User: The target is a YgiT-type zinc finger protein from a Planctomycetota bacterium, possibly just one domain of it, and the binder is a nanobody.

Target sequence: MGLILNAVCSACDYREEGLRLGTTHEAIALHDVEVTELYPAPCCGRVQSVAILLGMPLPSPPCAGCGQPLTLDTSQRYAIARLSGEVLSGHPCPACGERTLEFEEVERFT

Starting nanobody: QVQLVETGGGLVQPGGSLRLSCTASGFDSDTSFETWYRQAPGKQRELVAVINIKGDKGNYTDSVRGRFTISRDNTKNMVYLQMNSLKPEDTAVYYCNVYGTESWGQGTQVTVSS

Structure prediction before any mutation:
């Protein structure tokens, strides 16, 4: 199960729409388990959806804003408990640094 | 309230077997999957095995493939990890997790030593 989220900061003007989080039934059937997780893209001050393979090294995907390769760090991943409906607010804003970023659920996908 | 409880760990000699159990509850999912991870001292937590909620599809990391079997009993809401042909390098704390809950149990210690 996965979500489409918007990210909205209450302390600054930062907003990001259409972020993907999670996985599908078909991803579980694959040899490699692919999931989409949310990471900061510091070069552009944005949140970005990143496809990763569970149990494999993190990729270096291009920043969606500027195209420069991202260096991902697991400790910077946005931890969202989407199946229990918790921890959608109080995240660090990638634009201003305050812990005022909130994720809003827009849609669910399977 | 997500609750994850791991049991079945213990001390075993090389070549031995153990069966781990996991009870997972308190989440709304018919499309997620359950995982076993392990963490050895001084190492990062690593994926061991995954199984879908239906219990008919699973996968393993290469180091345990052919020795470990993940299974699910939906009538008891239990997930199992059968560990055969255990090696000293399998020594770790084993955790179960449901993807997307951001919740971890306390884990269960497996020690393989002569």
């Amino acid at each position: 199960m996965g979500l489409i989220l918007n990210a909205v900061c209450s302390a600054c003007d930062y907003r990001e729409e259409g972020l993907r989080l999670g996985t599908t039934h078909e991803a579980i059937a694959l040899h490699d388990v692919e999931v989409t997780e949310l990471y900061p893209a510091p070069c552009c001050g944005r949140v970005q959806s990143v496809a990763i393979l569970l149990g494999m090294p993190l990729p270096s995907p291009p920043c969606a804003g500027c195209g420069q390769p991202l260096t991902l760090d697991t400790s910077q991943r946005y931890a969202i408990a989407r199946l229990s409906g918790e921890v959608l607010s109080g995240h660090p804003c990638p634009a201003c640094g305050e812990r005022t970023l909130e994720f809003e659920e827009v849609e669910r996908f399977t | 309230q997500v609750q994850l409880v791991e049991t079945g760990g213990g001390l075993v000699q090389p070549g031995g077997s153990l069966r781990l159990s996991c009870t997972a509850s308190g989440f709304d999912s018919d499309t997620s999957f359950e995982t076993w991870y392990r963490q050895a001292p001084g190492k990062q937590r690593e994926l061991v095995a995954v199984i879908n909620i239906k219990g008919d599809k699973g996968n393993y990391t290469d180091s345990v493939r052919g020795r470990f079997t993940i299974s699910r009993d939906n009538t008891k809401n239990m997930v199992y990890l059968q560990m055969n042909s255990l090696k000293p390098e399998d020594t770790a704390v084993y955790y179960c997790n449901v993807y997307g809950t951001e919740s971890w149990g306390q884990g269960t210690q497996v020690t393989v030593s002569s």

How does the nanobody sit?

Expert: All structures and binding effects here are computed, not measured, and numbering runs sequentially along each chain rather than following an antibody scheme.

In CDR1, the binder's Phe33 rests on the target's Thr23, Ile28, Val35 and Leu54, while the backbones of Asp28 and Thr31 hydrogen-bond to target Leu83 and Met1, respectively. CDR2 meets target Ala29 and His31. In CDR3, Tyr99 hydrogen-bonds to target Glu37, and Glu102 forms a salt bridge with target Arg77. Each step makes one substitution in the template, the best design so far.

User: Is glycine in place of Phe27 predicted to enhance affinity, reduce it or leave it alone?

Expert: It is predicted to reduce it. This CDR1 phenylalanine only grazes target Leu83, and glycine makes no lasting contact. Framework residue Leu47 also loses target Gly55. The ring may help shape the loop, which glycine would loosen.

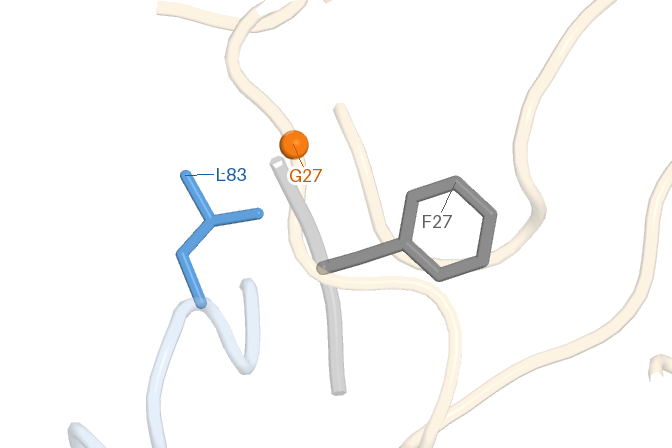
Glycine in place of Phe27 near target Leu83, with the old side chain gray, the new residue orange and the target's residues blue. In every panel, a dashed line is a polar contact in that particular model; some don't hold up in repeat predictions, and the text doesn't count them.

User: Does serine in place of Glu102 show enhanced affinity over the template?

Expert: No, predicted affinity is diminished. Besides pairing with target Arg77, the glutamate lies against Ala79, Ile80 and Ala81. Serine, short and uncharged, keeps none of this, which probably explains the drop.

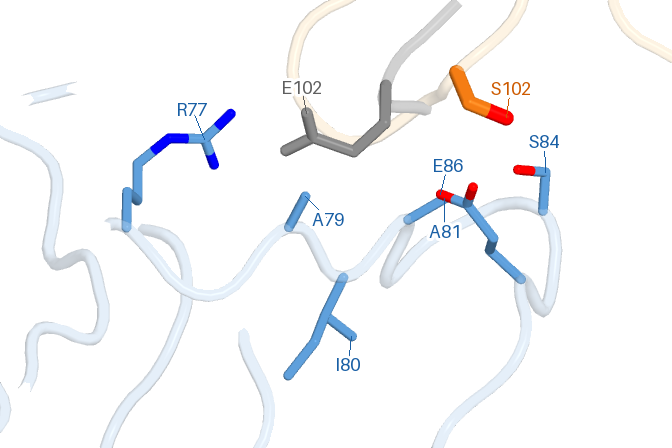
Serine in place of Glu102, with target Arg77, Ala79, Ile80 and Ala81.

User: Would one anticipate weaker binding with serine in place of Asn59?

Expert: No, better binding is predicted. In CDR2, the asparagine hydrogen-bonds to the backbone of target His31. Serine bonds instead to the backbone of target Ile28 and Leu30 and touches Ala29, while the binder's Asp62 gains contact with His31. A short hydroxyl side chain seems to fit closer to the end of this target helix. Ser59 joins the template.

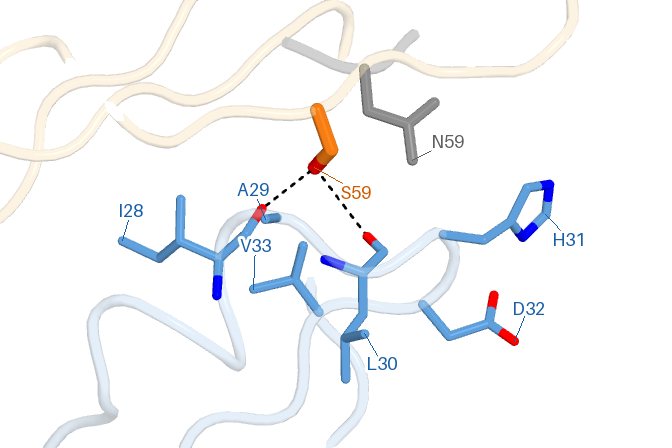
Serine in place of Asn59, beside target Ile28, Ala29, Leu30 and His31.

User: Verdict on leucine in place of Tyr99?

Expert: Strongly detrimental, by prediction. The CDR3 tyrosine lies against target Val35 and hydrogen-bonds to Glu37. Leucine is hydrophobic but has neither the flat ring nor the hydroxyl. The variant finds no reliable pose, so its contacts cannot be read.

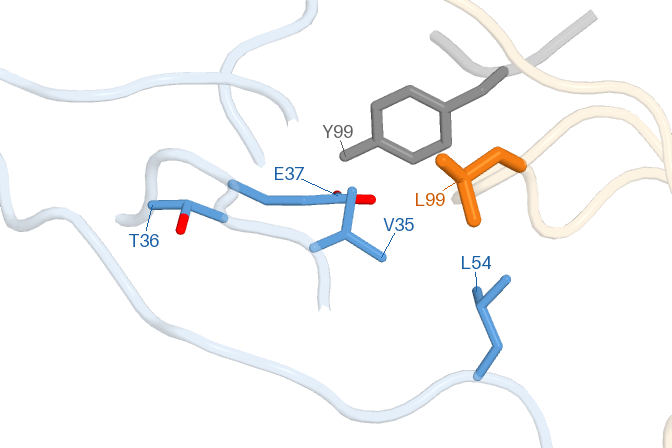
Leucine in place of Tyr99, with target Val35, Glu37 and Leu54.

User: With alanine in place of Val50, does binding match, exceed or fall short of the template's?

Expert: It is predicted to fall far short. The CDR2 valine sits against target Ile28, whereas alanine merely brushes Ile28 and Val33. The binder's Phe33 and Tyr99 gain contact with target Val33 and Glu37, respectively, but Asp62 loses target His31. Removing the valine's methyl groups plausibly leaves a hydrophobic gap.

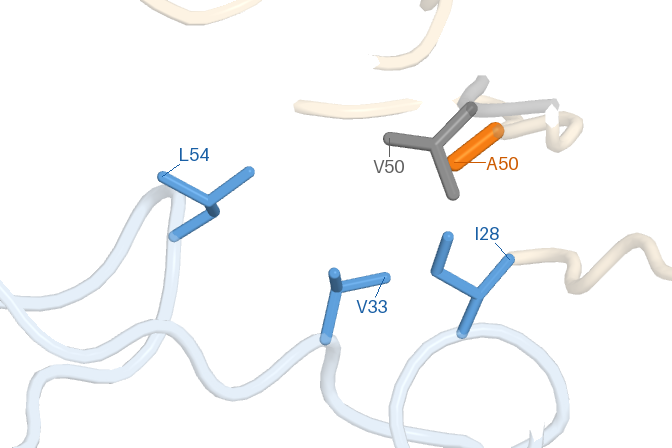
Alanine in place of Val50, with target Ile28, Val33 and Leu54.

User: How would you classify alanine in place of Tyr99?

Expert: As sharply affinity-reducing in the predictions. A lone methyl group can hardly cover target Val35 and cannot hydrogen-bond to Glu37. As with leucine, no trustworthy pose emerges, suggesting that the tyrosine helps anchor the whole nanobody.

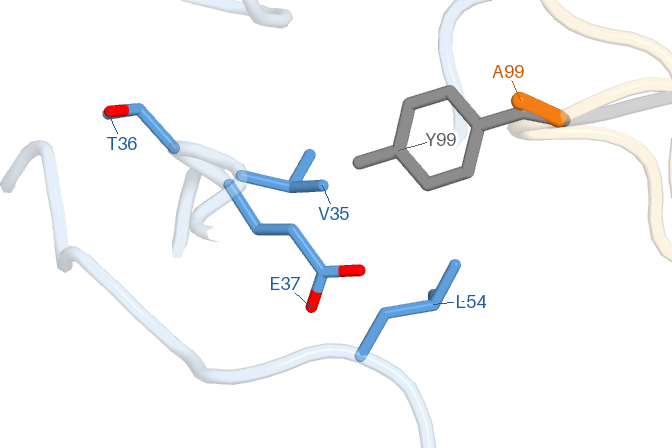
Alanine in place of Tyr99, laid onto the template's pose, with target Val35, Glu37 and Leu54.

User: Does serine in place of Gly100 enhance affinity?

Expert: No, the predicted affinity is comparable. In the current template, this CDR3 glycine only skims target Ile80 and Ala81. Serine adds faint contact with target Arg77 and Arg82, apparently fitting without adding grip. The template keeps glycine.

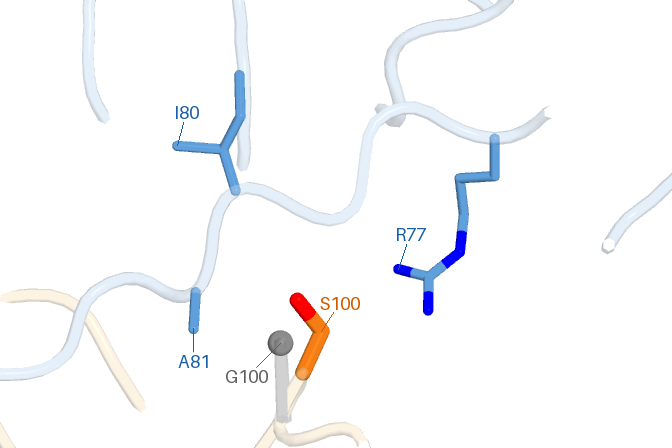
Serine in place of Gly100, near target Arg77, Ile80 and Ala81.

User: Should valine in place of Glu102 bind less well than the template?

Expert: Yes, weaker binding is predicted. The salt bridge to target Arg77 disappears, and valine only grazes Ala79 and Glu86. Farther off, the binder's Asn52, Ser59 and Asp62 lose their packing against target His25, Ala29 and His31, respectively. With both serine and valine faring worse, the glutamate's charge and reach seem to matter.

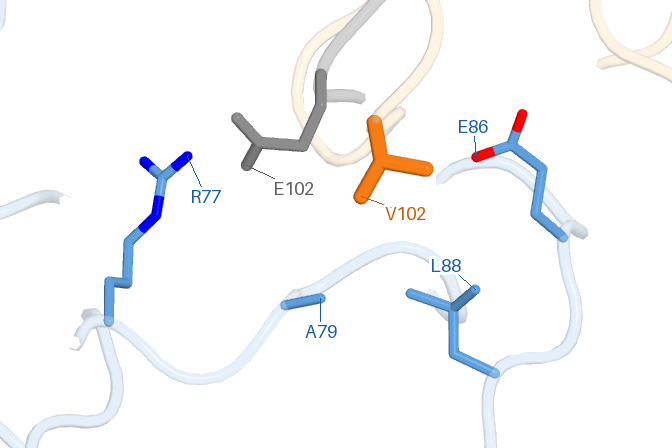
Valine in place of Glu102, with target Arg77, Ala79 and Glu86.

User: What is the verdict on valine in place of Ile51?

Expert: Neutral, as modelled. Either side chain makes only glancing contact with target Ile28, though the binder's neighbouring Asn52 now settles against that residue. Trimming one carbon from this peripheral CDR2 position seems to matter little, and Ile51 stays.

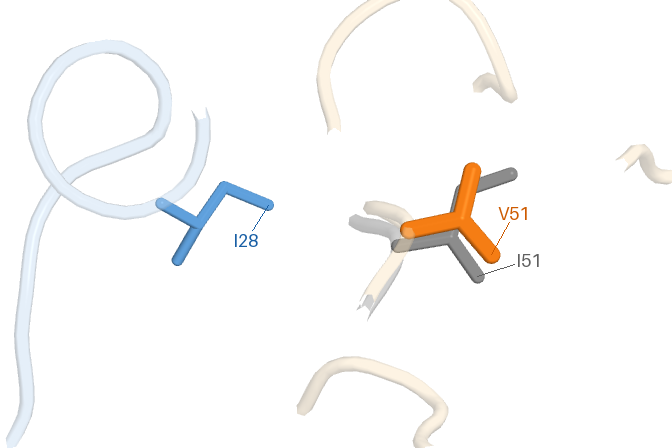
Valine in place of Ile51, near target Ile28.

User: Does proline in place of Tyr99 retain the template's binding, exceed it or fall short?

Expert: It falls far short in the predictions. Proline replaces the tyrosine's hold on target Val35 and Glu37 with no stable contact, and the nanobody shifts. Its Phe33 leaves target Leu54, Asn52 leaves target His25, and Ser59 loses its bond to the backbone of target Ile28. Proline may distort CDR3, but the other replacements suggest that losing tyrosine is damaging enough.

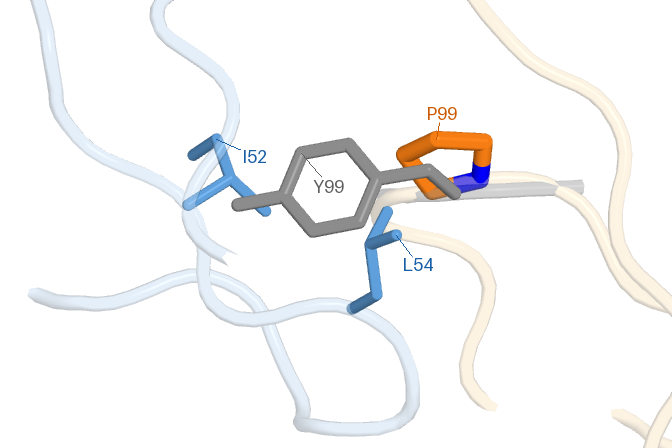
Proline in place of Tyr99, with the old binder laid onto the new pose, near target Ile52 and Leu54.

User: Is isoleucine in place of Asn52 affinity-enhancing, affinity-reducing or neutral?

Expert: Affinity-reducing, by prediction. The CDR2 asparagine both touches and hydrogen-bonds to target His25. Isoleucine lies against target Met1, His25 and Ile28 but cannot make that bond. The binder's Arg65 gains a hydrogen bond to target His31, while Lys57 and Ser59 lose contact with target Ala29. The added hydrophobic contact apparently does not repay the lost polar partnership.

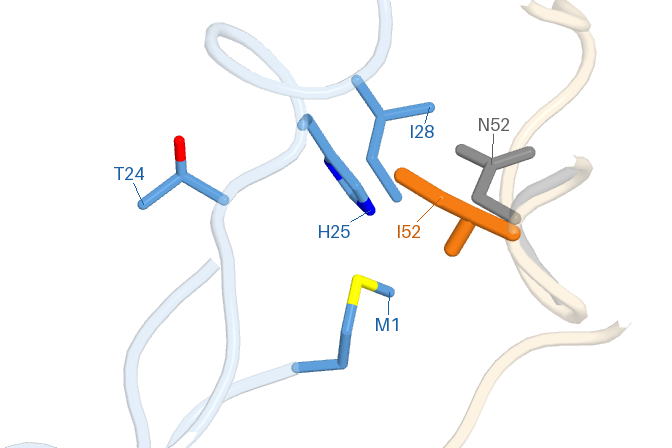
Isoleucine in place of Asn52, with target Met1, His25 and Ile28.

User: Is affinity enhanced with tyrosine in place of Asp30?

Expert: Yes, predicted affinity is enhanced. The CDR1 aspartate hardly reaches target Met1, Gly2 and Arg108. Tyrosine lies against all of these plus Leu3, and hydrogen-bonds to the backbone of Met1 and Phe109. A large ring with a polar tip seems well suited to these strands near the target's chain ends.

The binder's Asp28 gives up a salt bridge to target Arg108 but regains its backbone bond with target Leu83. Binder Thr31 also picks up target Gly22, and binder Val98 picks up Leu83. The template now carries Tyr30 alongside Ser59.

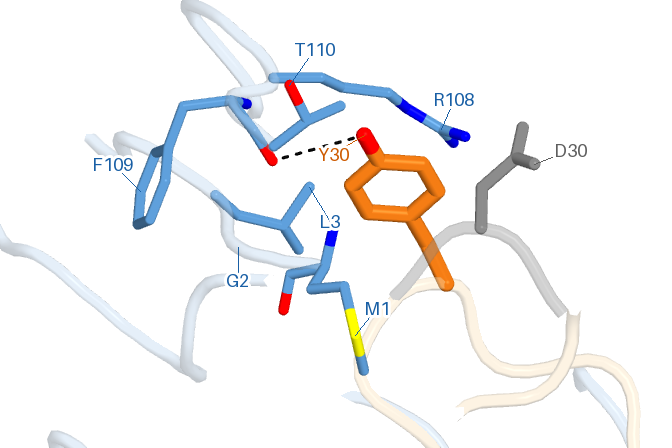
Tyrosine in place of Asp30, with target Met1, Gly2, Leu3, Arg108 and Phe109.

User: Would one expect weaker binding with glycine in place of Asn52?

Expert: Yes, much weaker binding is expected. The asparagine bonds to target His25 and rests on His25 and Ile28, while glycine only brushes Met1 and Ile28. The binder's Tyr30 also loses target Met1, and Asp28 loses its bond to target Leu83. New contacts from binder Leu47 to target Gly55 and from Lys54 to His25 do not compensate. Isoleucine at least filled the space, which may explain its smaller penalty against its own template.

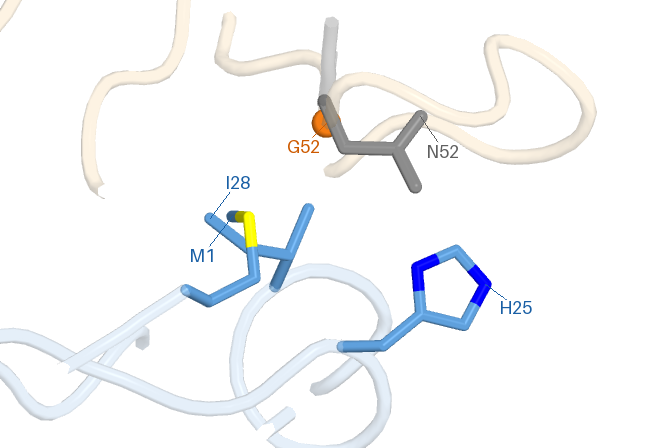
Glycine in place of Asn52, with target Met1, His25 and Ile28.

User: Verdict on asparagine in place of Tyr99?

Expert: The prediction is strongly detrimental. In this template, tyrosine lies against target Val35, Glu37 and Leu54 and still bonds to Glu37. Asparagine can donate a hydrogen bond but is much shorter and lacks the ring, and no dependable pose results. Polarity alone appears insufficient.

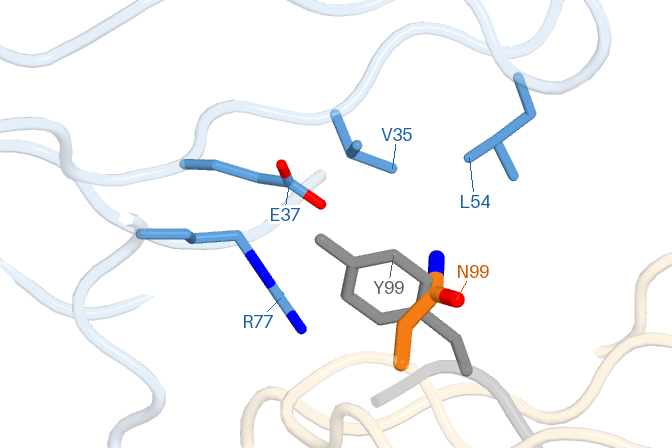
Asparagine in place of Tyr99, with target Val35, Glu37 and Leu54.

User: Now that Tyr30 is present, does leucine in place of Tyr99 match, exceed or fall short of the template?

Expert: Predicted binding again falls far short. The tyrosine's fit against target Val35, Glu37 and Leu54 gives way to a complex with no settled pose. The added CDR1 contacts apparently cannot stand in for this CDR3 anchor.

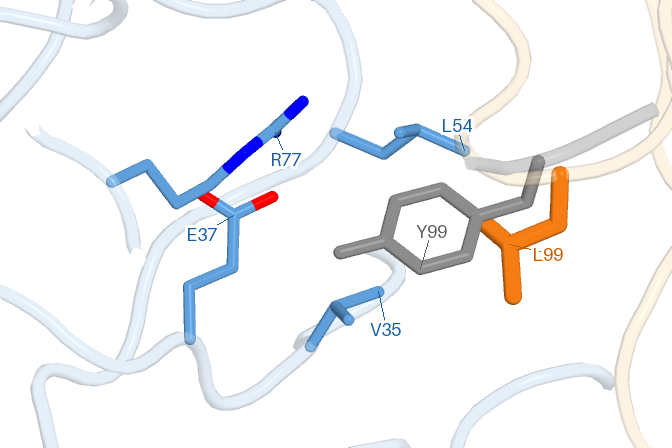
Leucine in place of Tyr99, laid onto the template's pose, with target Val35, Glu37 and Leu54.

User: How does aspartate in place of Ser59 classify?

Expert: As strongly affinity-reducing, by prediction. Aspartate touches target Ala29 and Leu30 but loses serine's bonds to the backbone of Ile28 and Leu30. The binder's Phe33 also loses target Met1, and Asn52 loses its bond to target His25. The end of a helix typically exposes carbonyl oxygens, which would welcome a hydroxyl donor and repel a carboxylate.

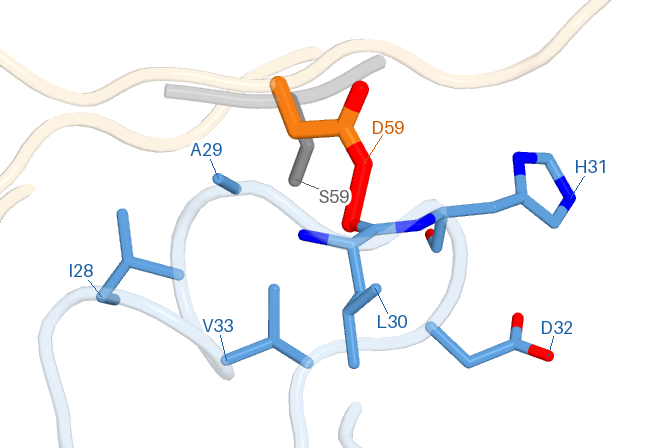
Aspartate in place of Ser59, beside target Ile28, Ala29, Leu30 and His31.

User: Which design is best overall, and what does this target want from a binder?

Expert: The best carries serine in place of Asn59 and tyrosine in place of Asp30. It is predicted to bind far better than the starting design, with moderate confidence in the modelled interface.

Final nanobody: QVQLVETGGGLVQPGGSLRLSCTASGFDSYTSFETWYRQAPGKQRELVAVINIKGDKGSYTDSVRGRFTISRDNTKNMVYLQMNSLKPEDTAVYYCNVYGTESWGQGTQVTVSS

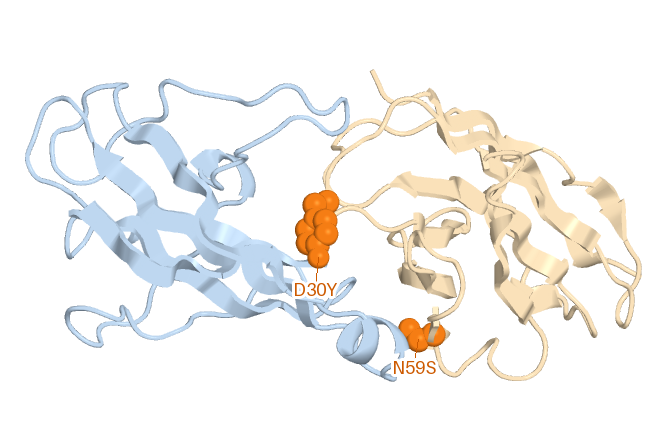
The whole final complex, with the target pale blue, the binder pale orange and the side chains that differ from the start as orange spheres.

The predictions favor tyrosine at two binder positions: at 99, to cover target Val35 and Leu54 and bond to Glu37, and at 30, to span the strands around target Met1 and Arg108. Along the target's helix, they favor a small hydrogen-bond donor at 59, valine's hydrophobic bulk at 50 against Ile28, and asparagine at 52 to partner His25. Glutamate at 102 supplies the charge for target Arg77. Binder Phe33 makes broad hydrophobic contact, though no step tests it.

Valine at 51 and serine at 100 are tolerated without predicted gain. The predictions argue against replacing Tyr99, putting a negative charge at 59, shrinking Phe27 or Val50, or giving up the polar side chains of Asn52 and Glu102.